Scientist: The target is VapC, a ribonuclease from Campylobacterota, and the nanobody's site is a mostly helical surface mixing charged and hydrophobic side chains.

The target sequence is: MMVYLDTNVLIYASVNQGTEKKRQALDLIERLIDSETLMLSTLVLQEFVFTLAKLKISNEIIKRDSDFYFGFVGVEYDYGTLREAVDSCCQGDSCKNINDIIHLYLAQKSKCKKLITFDKDFKKLAPPSTLKIEILS

The starting nanobody is: QVQLVESGGGLVQPGGSLRLSCAASGSISRFNRIGWYRQAPGEQRESVASMYRRGGEYYADSVKGRFTISRDNAKNTVALQMNSLKPEDTAVYYCHALRIRSGELLEYWGQGTQVTVSS

Predicted complex (target, then binder):
Amino acid sequence: MMVYLDTNVLIYASVNQGTEKKRQALDLIERLIDSETLMLSTLVLQEFVFTLAKLKISNEIIKRDSDFYFGFVGVEYDYGTLREAVDSCCQGDSCKNINDIIHLYLAQKSKCKKLITFDKDFKKLAPPSTLKIEILS
Amino acid sequence: QVQLVESGGGLVQPGGSLRLSCAASGSISRFNRIGWYRQAPGEQRESVASMYRRGGEYYADSVKGRFTISRDNAKNTVALQMNSLKPEDTAVYYCHALRIRSGELLEYWGQGTQVTVSS
Repeated sequence: MMVYLDTNVLIYASVNQGTEKKRQALDLIERLIDSETLMLSTLVLQEFVFTLAKLKISNEIIKRDSDFYFGFVGVEYDYGTLREAVDSCCQGDSCKNINDIIHLYLAQKSKCKKLITFDKDFKKLAPPSTLKIEILS
Repeated sequence: QVQLVESGGGLVQPGGSLRLSCAASGSISRFNRIGWYRQAPGEQRESVASMYRRGGEYYADSVKGRFTISRDNAKNTVALQMNSLKPEDTAVYYCHALRIRSGELLEYWGQGTQVTVSS
């Protein structure tokens, strides 16, 4: 069973924004790697690099950590995924959440059973019934 | 305390081959990512090749088709077979590994081994 991680899990694992969440994120990632269930996407890596750059993290650390996480990328978004996400967000007035909607489609496309995030708002995006959303606190 | 020890460097003519080996004081299966970086004088370190615990390999574009990373489970080592060597491959080659353990991302470097490609 594959488990899709939202970008903020990787952000907490790389940036000390609170000792508890960093440890929680790294423990989760370790467990998913050990059980061979970790799913990351190209969008997660793109957002990860962008966000670390915004937080002024050095290129050396960005490269080291992204090199590590690239080994667990198993799905990429394409034209069709983006088009479906745009159609969806325009019907539901949720286009500010376009990237999160794409994460949901990618988790579904890669047949993940669970998506894990620190973002409470993920539940408000009407996820597919086949995908369980786990919110970390 | 994990130590990485490289071997197999040396002087070779262009077109020649070398095989680098990296031994760990503990099992190499502990590392989530292990592989090779290199650094030429005046340059930044660059990733050359690596492998992940559950499979998958990475190669820099400059070495694809010429270099092969492999695991030797019997010797508990990771090797880099370098074929068709060029003067541009001259560098110190470092074994490098990453591991997540107990809420930390741990990074390990070897001491490096010199590879010189010159006629």

Colleague: All structures and binding effects here are computed rather than measured. Numbering runs sequentially along each chain, without an antibody scheme. Swapped residues are the binder's, and the partners they touch are the target's. Each trial is compared with the parent, the best design so far.

Scientist: In CDR3, the backbone of G103 hydrogen-bonds to D27. Does G103E render the binder less effective?

Colleague: Yes, it is predicted to be less effective, and is dropped. E103 rests against R23 without the D27 bond, a loss that a new backbone bond from binder S102 to E30 apparently cannot offset.

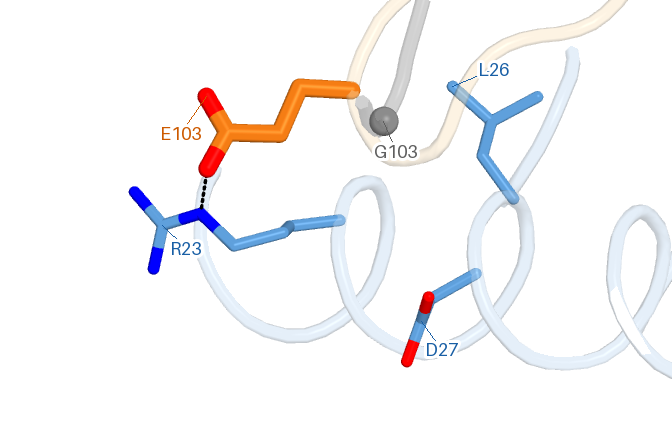
G103E with target R23, L26 and D27; the old side chain is gray, the new one orange and target residues blue. In every panel, a dashed line is a polar contact in that particular model; the text goes by what most predictions agree on, which may be fewer bonds.

Scientist: Y52 in CDR2 bonds to D67's backbone and lies against G71. In CDR3, S102 grazes R23, D27 and E30, while L105 brushes L26, R64, D65 and F68. With Y52L, S102G and L105Y, would the binder hold more firmly?

Colleague: No, far less firmly in the prediction, so the parent stays. L52 touches F68 and G71, G102's backbone bonds to R23 and E30, and Y105 bonds to Y69. Leucine lacks tyrosine's hydroxyl, so the missing D67 bond is one suspect.

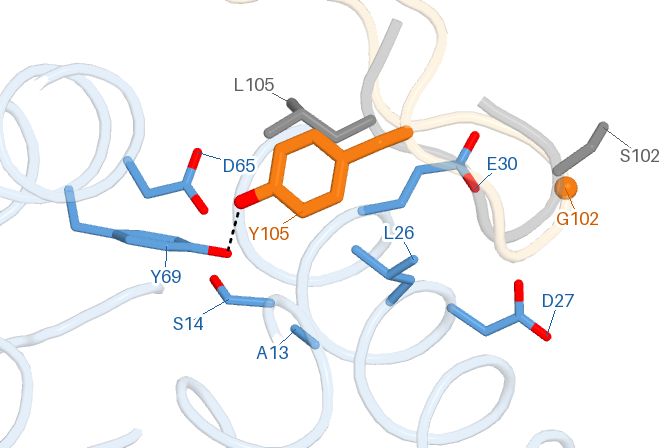
L105Y and S102G with target L26, D27, E30, D65 and Y69.

Scientist: I100 in CDR3 nestles among L26, I29, E30 and F68. Does I100L, with Y52R at the D67 contact, give better affinity?

Colleague: No, far poorer predicted affinity, and neither is kept. The binder cannot be placed reliably, so no contacts explain why.

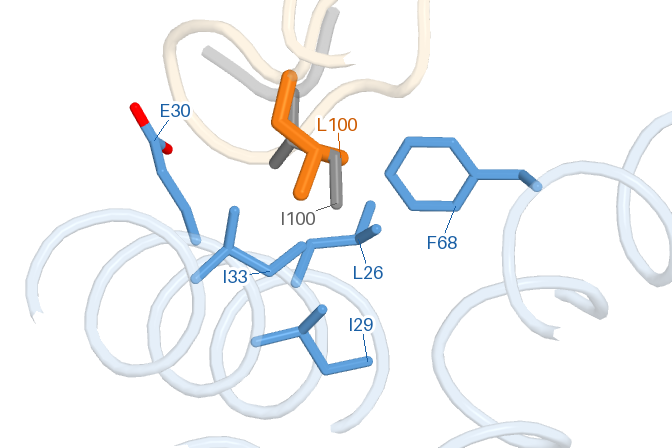
I100L with target L26, I29, E30, I33 and F68.

Scientist: N32 in CDR1 leans on F68. How's binding affected by N32S, together with Y52F beside D67 and L105Q at the loosely touching leucine?

Colleague: Very negatively, by prediction, so the parent stands. The binding geometry is uncertain, and no single swap can be blamed.

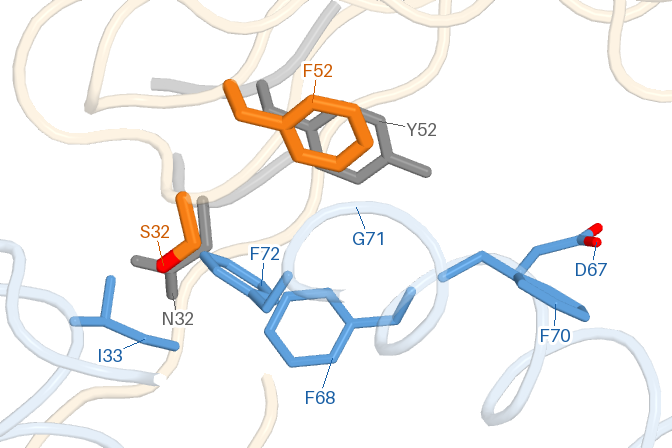
Y52F and N32S with target I33, D67, F68, G71 and F72.

Scientist: G103 has its D27 bond, and E104 only skims L26. Would a variant with G103I and E104W lose grip?

Colleague: Yes, its modelled grip loosens greatly, and both are discarded. I103 meets T19 and R23 and makes a backbone bond to K22, while W104 still hardly reaches L26. Extra bulk may displace the loop from D27.

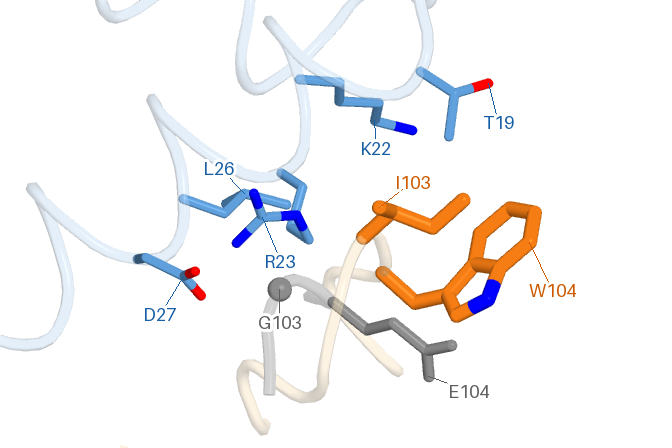
G103I and E104W with target T19, K22, R23, L26 and D27.

Scientist: L105 has only glancing contacts around L26 and D65. Does L105Q alone render the binder less effective?

Colleague: No, it is predicted to be more effective, and becomes the parent. Q105 settles against L26 and hydrogen-bonds to D65, so an amide plausibly suits this acidic neighbor. Binder Y52 and S102 also gain bonds, to F68's backbone and E30 respectively, which may contribute.

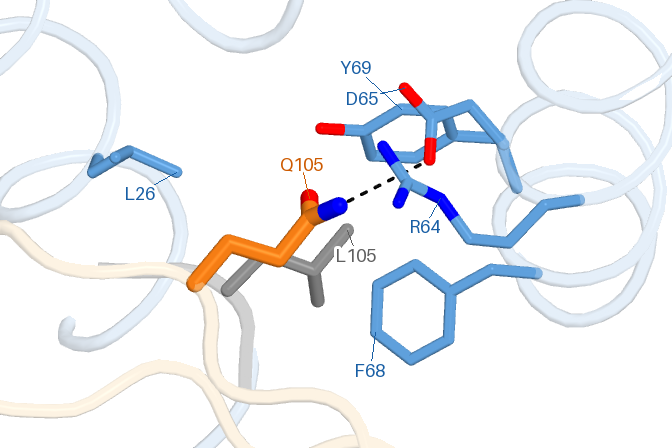
L105Q with target L26, R64, D65, F68 and Y69.

Scientist: Y52 now bonds to the backbones of D67, F68 and G71, neighboring R53 forms a salt bridge with D34, and S102's backbone bonds to E30. Would Y52L, R53Y and S102Q make the hold firmer?

Colleague: No, the computed hold is far weaker, and the parent stays. Q102 keeps the E30 bond, but Y53 finds no stable partner and L52 only rests against F68 and G71. Losing those polar links in CDR2 probably hurts.

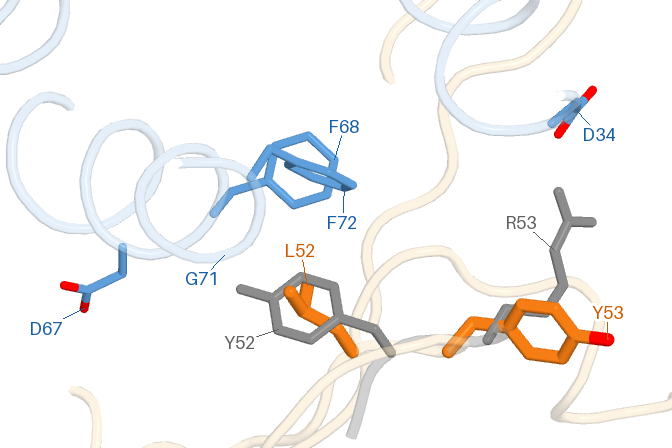
Y52L and R53Y with target D34, D67, F68, G71 and F72.

Scientist: S102 and G103 use their backbones to bond to E30 and D27. Do S102N and G103S give better affinity than the parent has?

Colleague: No, poorer predicted affinity, so the pair is dropped. N102 retains its bond, but S103 trades D27 for contact with R23, and binder Y52 stops packing against F68. Serine may restrict a loop shape that glycine allows.

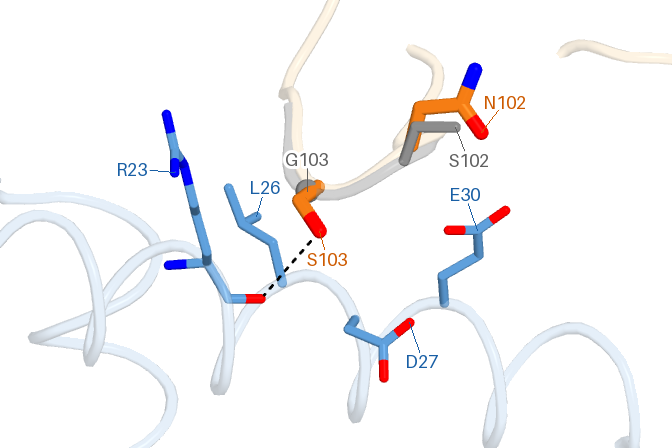
G103S and S102N with target R23, L26, D27 and E30.

Scientist: How's binding affected by G103S alone, at that same D27 contact?

Colleague: Very negatively in the prediction, and the parent remains. The same contacts shift, which suggests that serine accounts for the preceding setback in this parent.

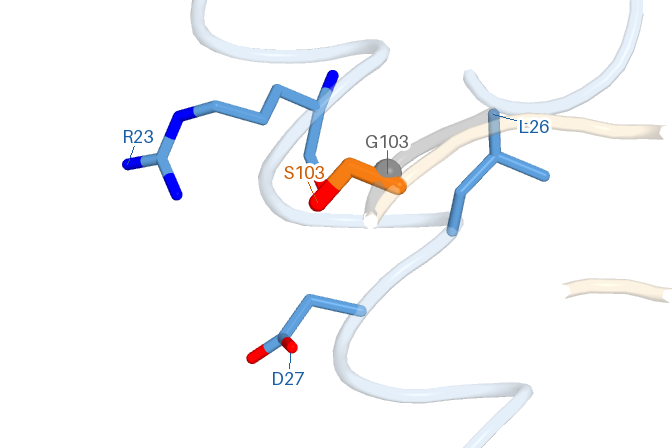
G103S with target R23, L26 and D27.

Scientist: R53 pairs with D34, L98 in CDR3 lies against R64 and F68, and G103 bonds to D27. Would combining R53S, L98A and G103S loosen the grip?

Colleague: No, the predicted grip tightens, and all three carry forward. S53 merely grazes I33 and F72, A98 keeps F68, and S103 touches R23. Binder N32 gains contact with I33, while binder R33 and R54 gain bonds to the backbones of D67 and G71. Smaller residues at 53 and 98 may let the binder resettle and accommodate serine, though their effects cannot be separated.

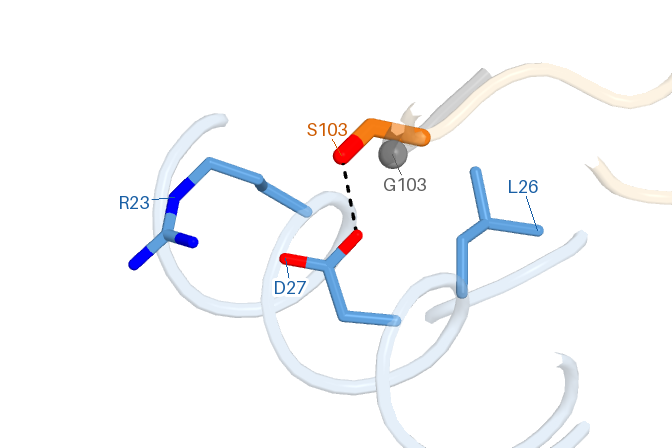
G103S with target R23, L26 and D27.

Scientist: R54 in CDR2 touches F72 and bonds to the backbones of L38, G71, F72 and V73. S102 still bonds to E30. Do R54N and S102N render the binder less effective?

Colleague: No, more effective by prediction, and both join the parent. N54 keeps just the G71 bond and F72 contact, and N102 keeps the E30 bond. With fewer bonds than before, the contacts don't explain the gain.

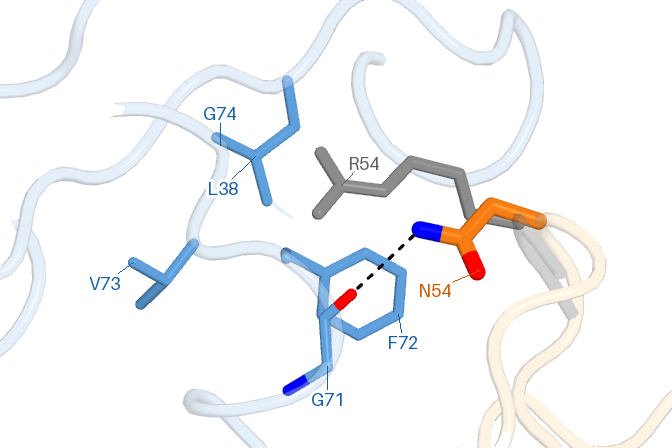
R54N with target L38, G71, F72, V73 and G74.

Scientist: Y52 bonds to D67's backbone and covers F68, G71 and F72, while Q105 touches L26 and bonds to D65. With Y52T and Q105R, would the binder hold more firmly?

Colleague: No, less firmly as modelled, so neither is kept. T52 loses D67 and F68, and binder N54 loses its G71 bond. R105 forms a salt bridge with D65 and bonds to Y69, but sits near the positive R64. Both the missing ring and charge repulsion could contribute.

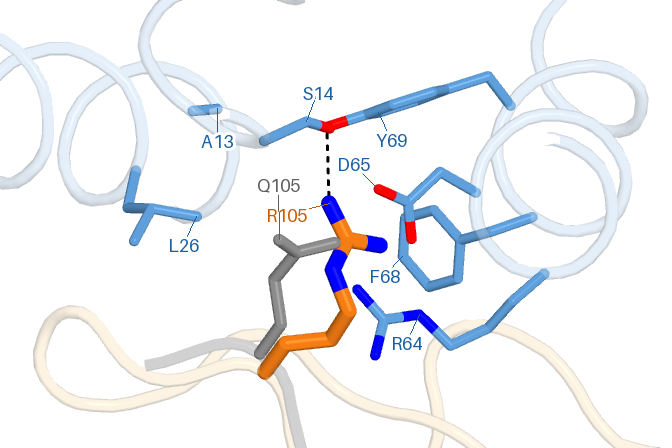
Q105R with target L26, R64, D65, F68 and Y69.

Scientist: In CDR3, R99 brushes F68, I100 fills its largely hydrophobic patch, and S103 touches R23 and now bonds to D27. Do R99Y, I100T and S103E give better affinity?

Colleague: No, far poorer computed affinity, and the parent stays. No dependable placement emerges. Polar threonine in that patch and glutamate near acidic D27 are possible causes, but only guesses.

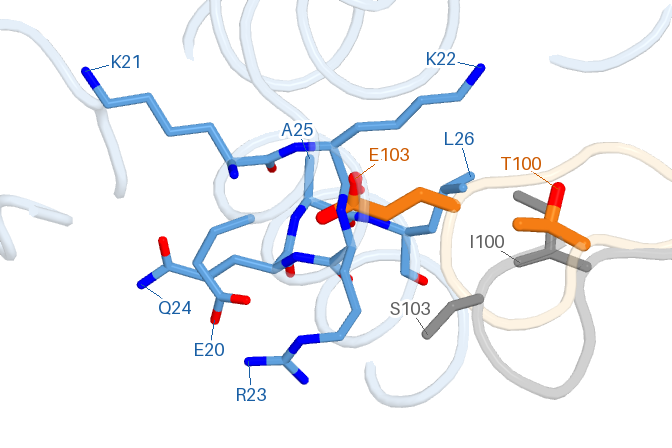
I100T and S103E, laid onto the earlier design's pose, with target E20 through L26.

Scientist: Q105 still contacts L26 and D65. How's binding affected by the reversal, Q105L?

Colleague: It isn't, really, in the prediction, and glutamine stays. L105 rests against F68, while the D65 bond and binder N102's bond to E30 disappear. Hydrophobic contact may compensate in this parent, so glutamine's earlier advantage seems to depend on context.

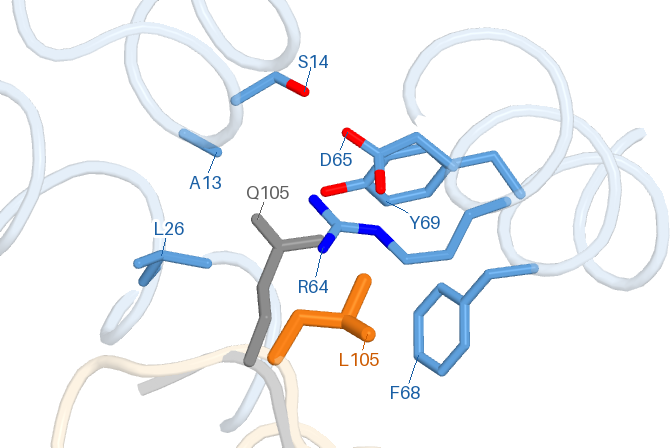
Q105L with target L26, R64, D65, F68 and Y69.

Scientist: N32 touches I33 and F68, and I100 meets L26, I29, E30 and F68. Would a variant with N32Y and I100L lose grip?

Colleague: Yes, its expected grip loosens sharply, and both are dropped. Its position is too uncertain to read contacts from, though a bulky ring or altered branching might disturb the fit around F68.

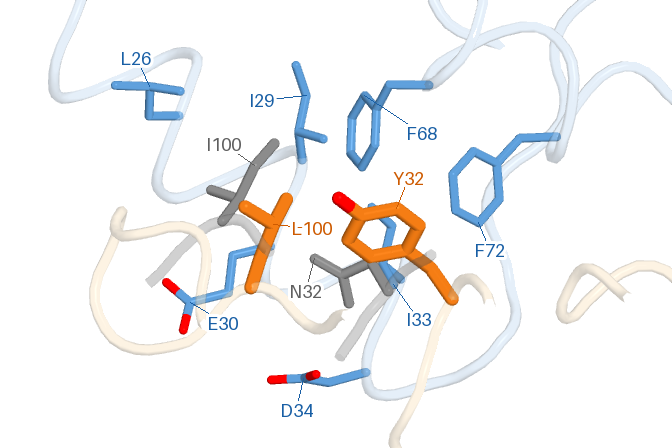
I100L and N32Y with target L26, I29, E30, I33 and F68.

Scientist: N32 and Y52 both lean on F68, and E104 scarcely reaches L26. Do N32K, Y52W and E104D render the binder less effective?

Colleague: Yes, far less effective by prediction, leaving the parent unchanged. Larger residues might crowd F68, but there is no trustworthy arrangement to confirm that.

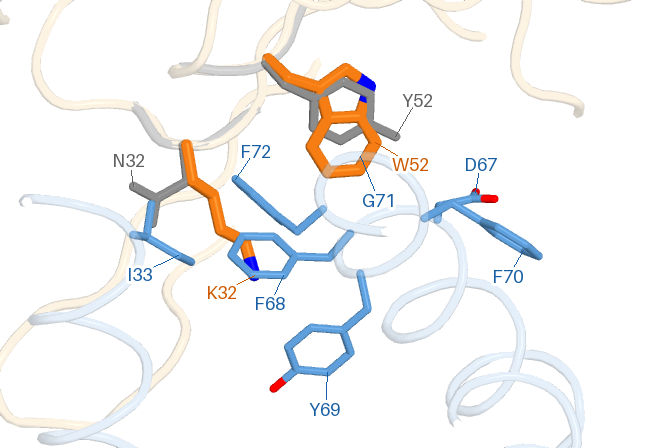
Y52W and N32K, laid onto the earlier design's pose, with target I33 and D67 through F72.

Scientist: Which design comes out best overall?

Colleague: The one carrying R53S, R54N, L98A, S102N, G103S and L105Q. It has a confidently modelled interface and is predicted to bind far better than the start.

Its sequence is: QVQLVESGGGLVQPGGSLRLSCAASGSISRFNRIGWYRQAPGEQRESVASMYSNGGEYYADSVKGRFTISRDNAKNTVALQMNSLKPEDTAVYYCHAARIRNSEQLEYWGQGTQVTVSS

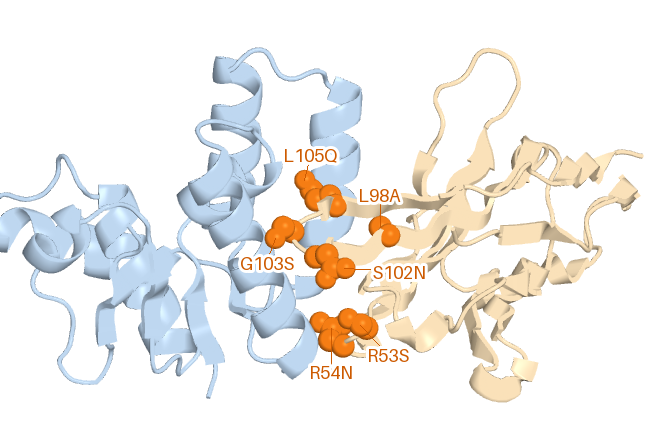
The final complex, with the target pale blue, the binder pale orange and side chains that differ from the start as orange spheres.

Scientist: What does this target want from a binder?

Colleague: The predictions favor close packing around target F68 by binder N32, R33, Y52, A98 and I100. Tyrosine at 52 offers both a ring and a hydrogen bond, and isoleucine at 100 fits against target L26 and I29. Every variant changing 32, 52 or 100 fares worse, although none of those swaps is tested alone.

Around that core, they favor polar partners for the target's acids: binder R33 and framework Y37 at D67, R101 and N102's backbone at E30, S103 at D27, and Q105 at D65, though leucine at 105 does about as well in the final setting. Smaller side chains at 53, 54 and 98 are favored in the combinations tried, and the salt bridge to target D34 appears dispensable.

They disfavor glutamate at 103, and possibly other bulky residues there. Even serine at 103 is disfavored alone, and enters an improved design only alongside R53S and L98A.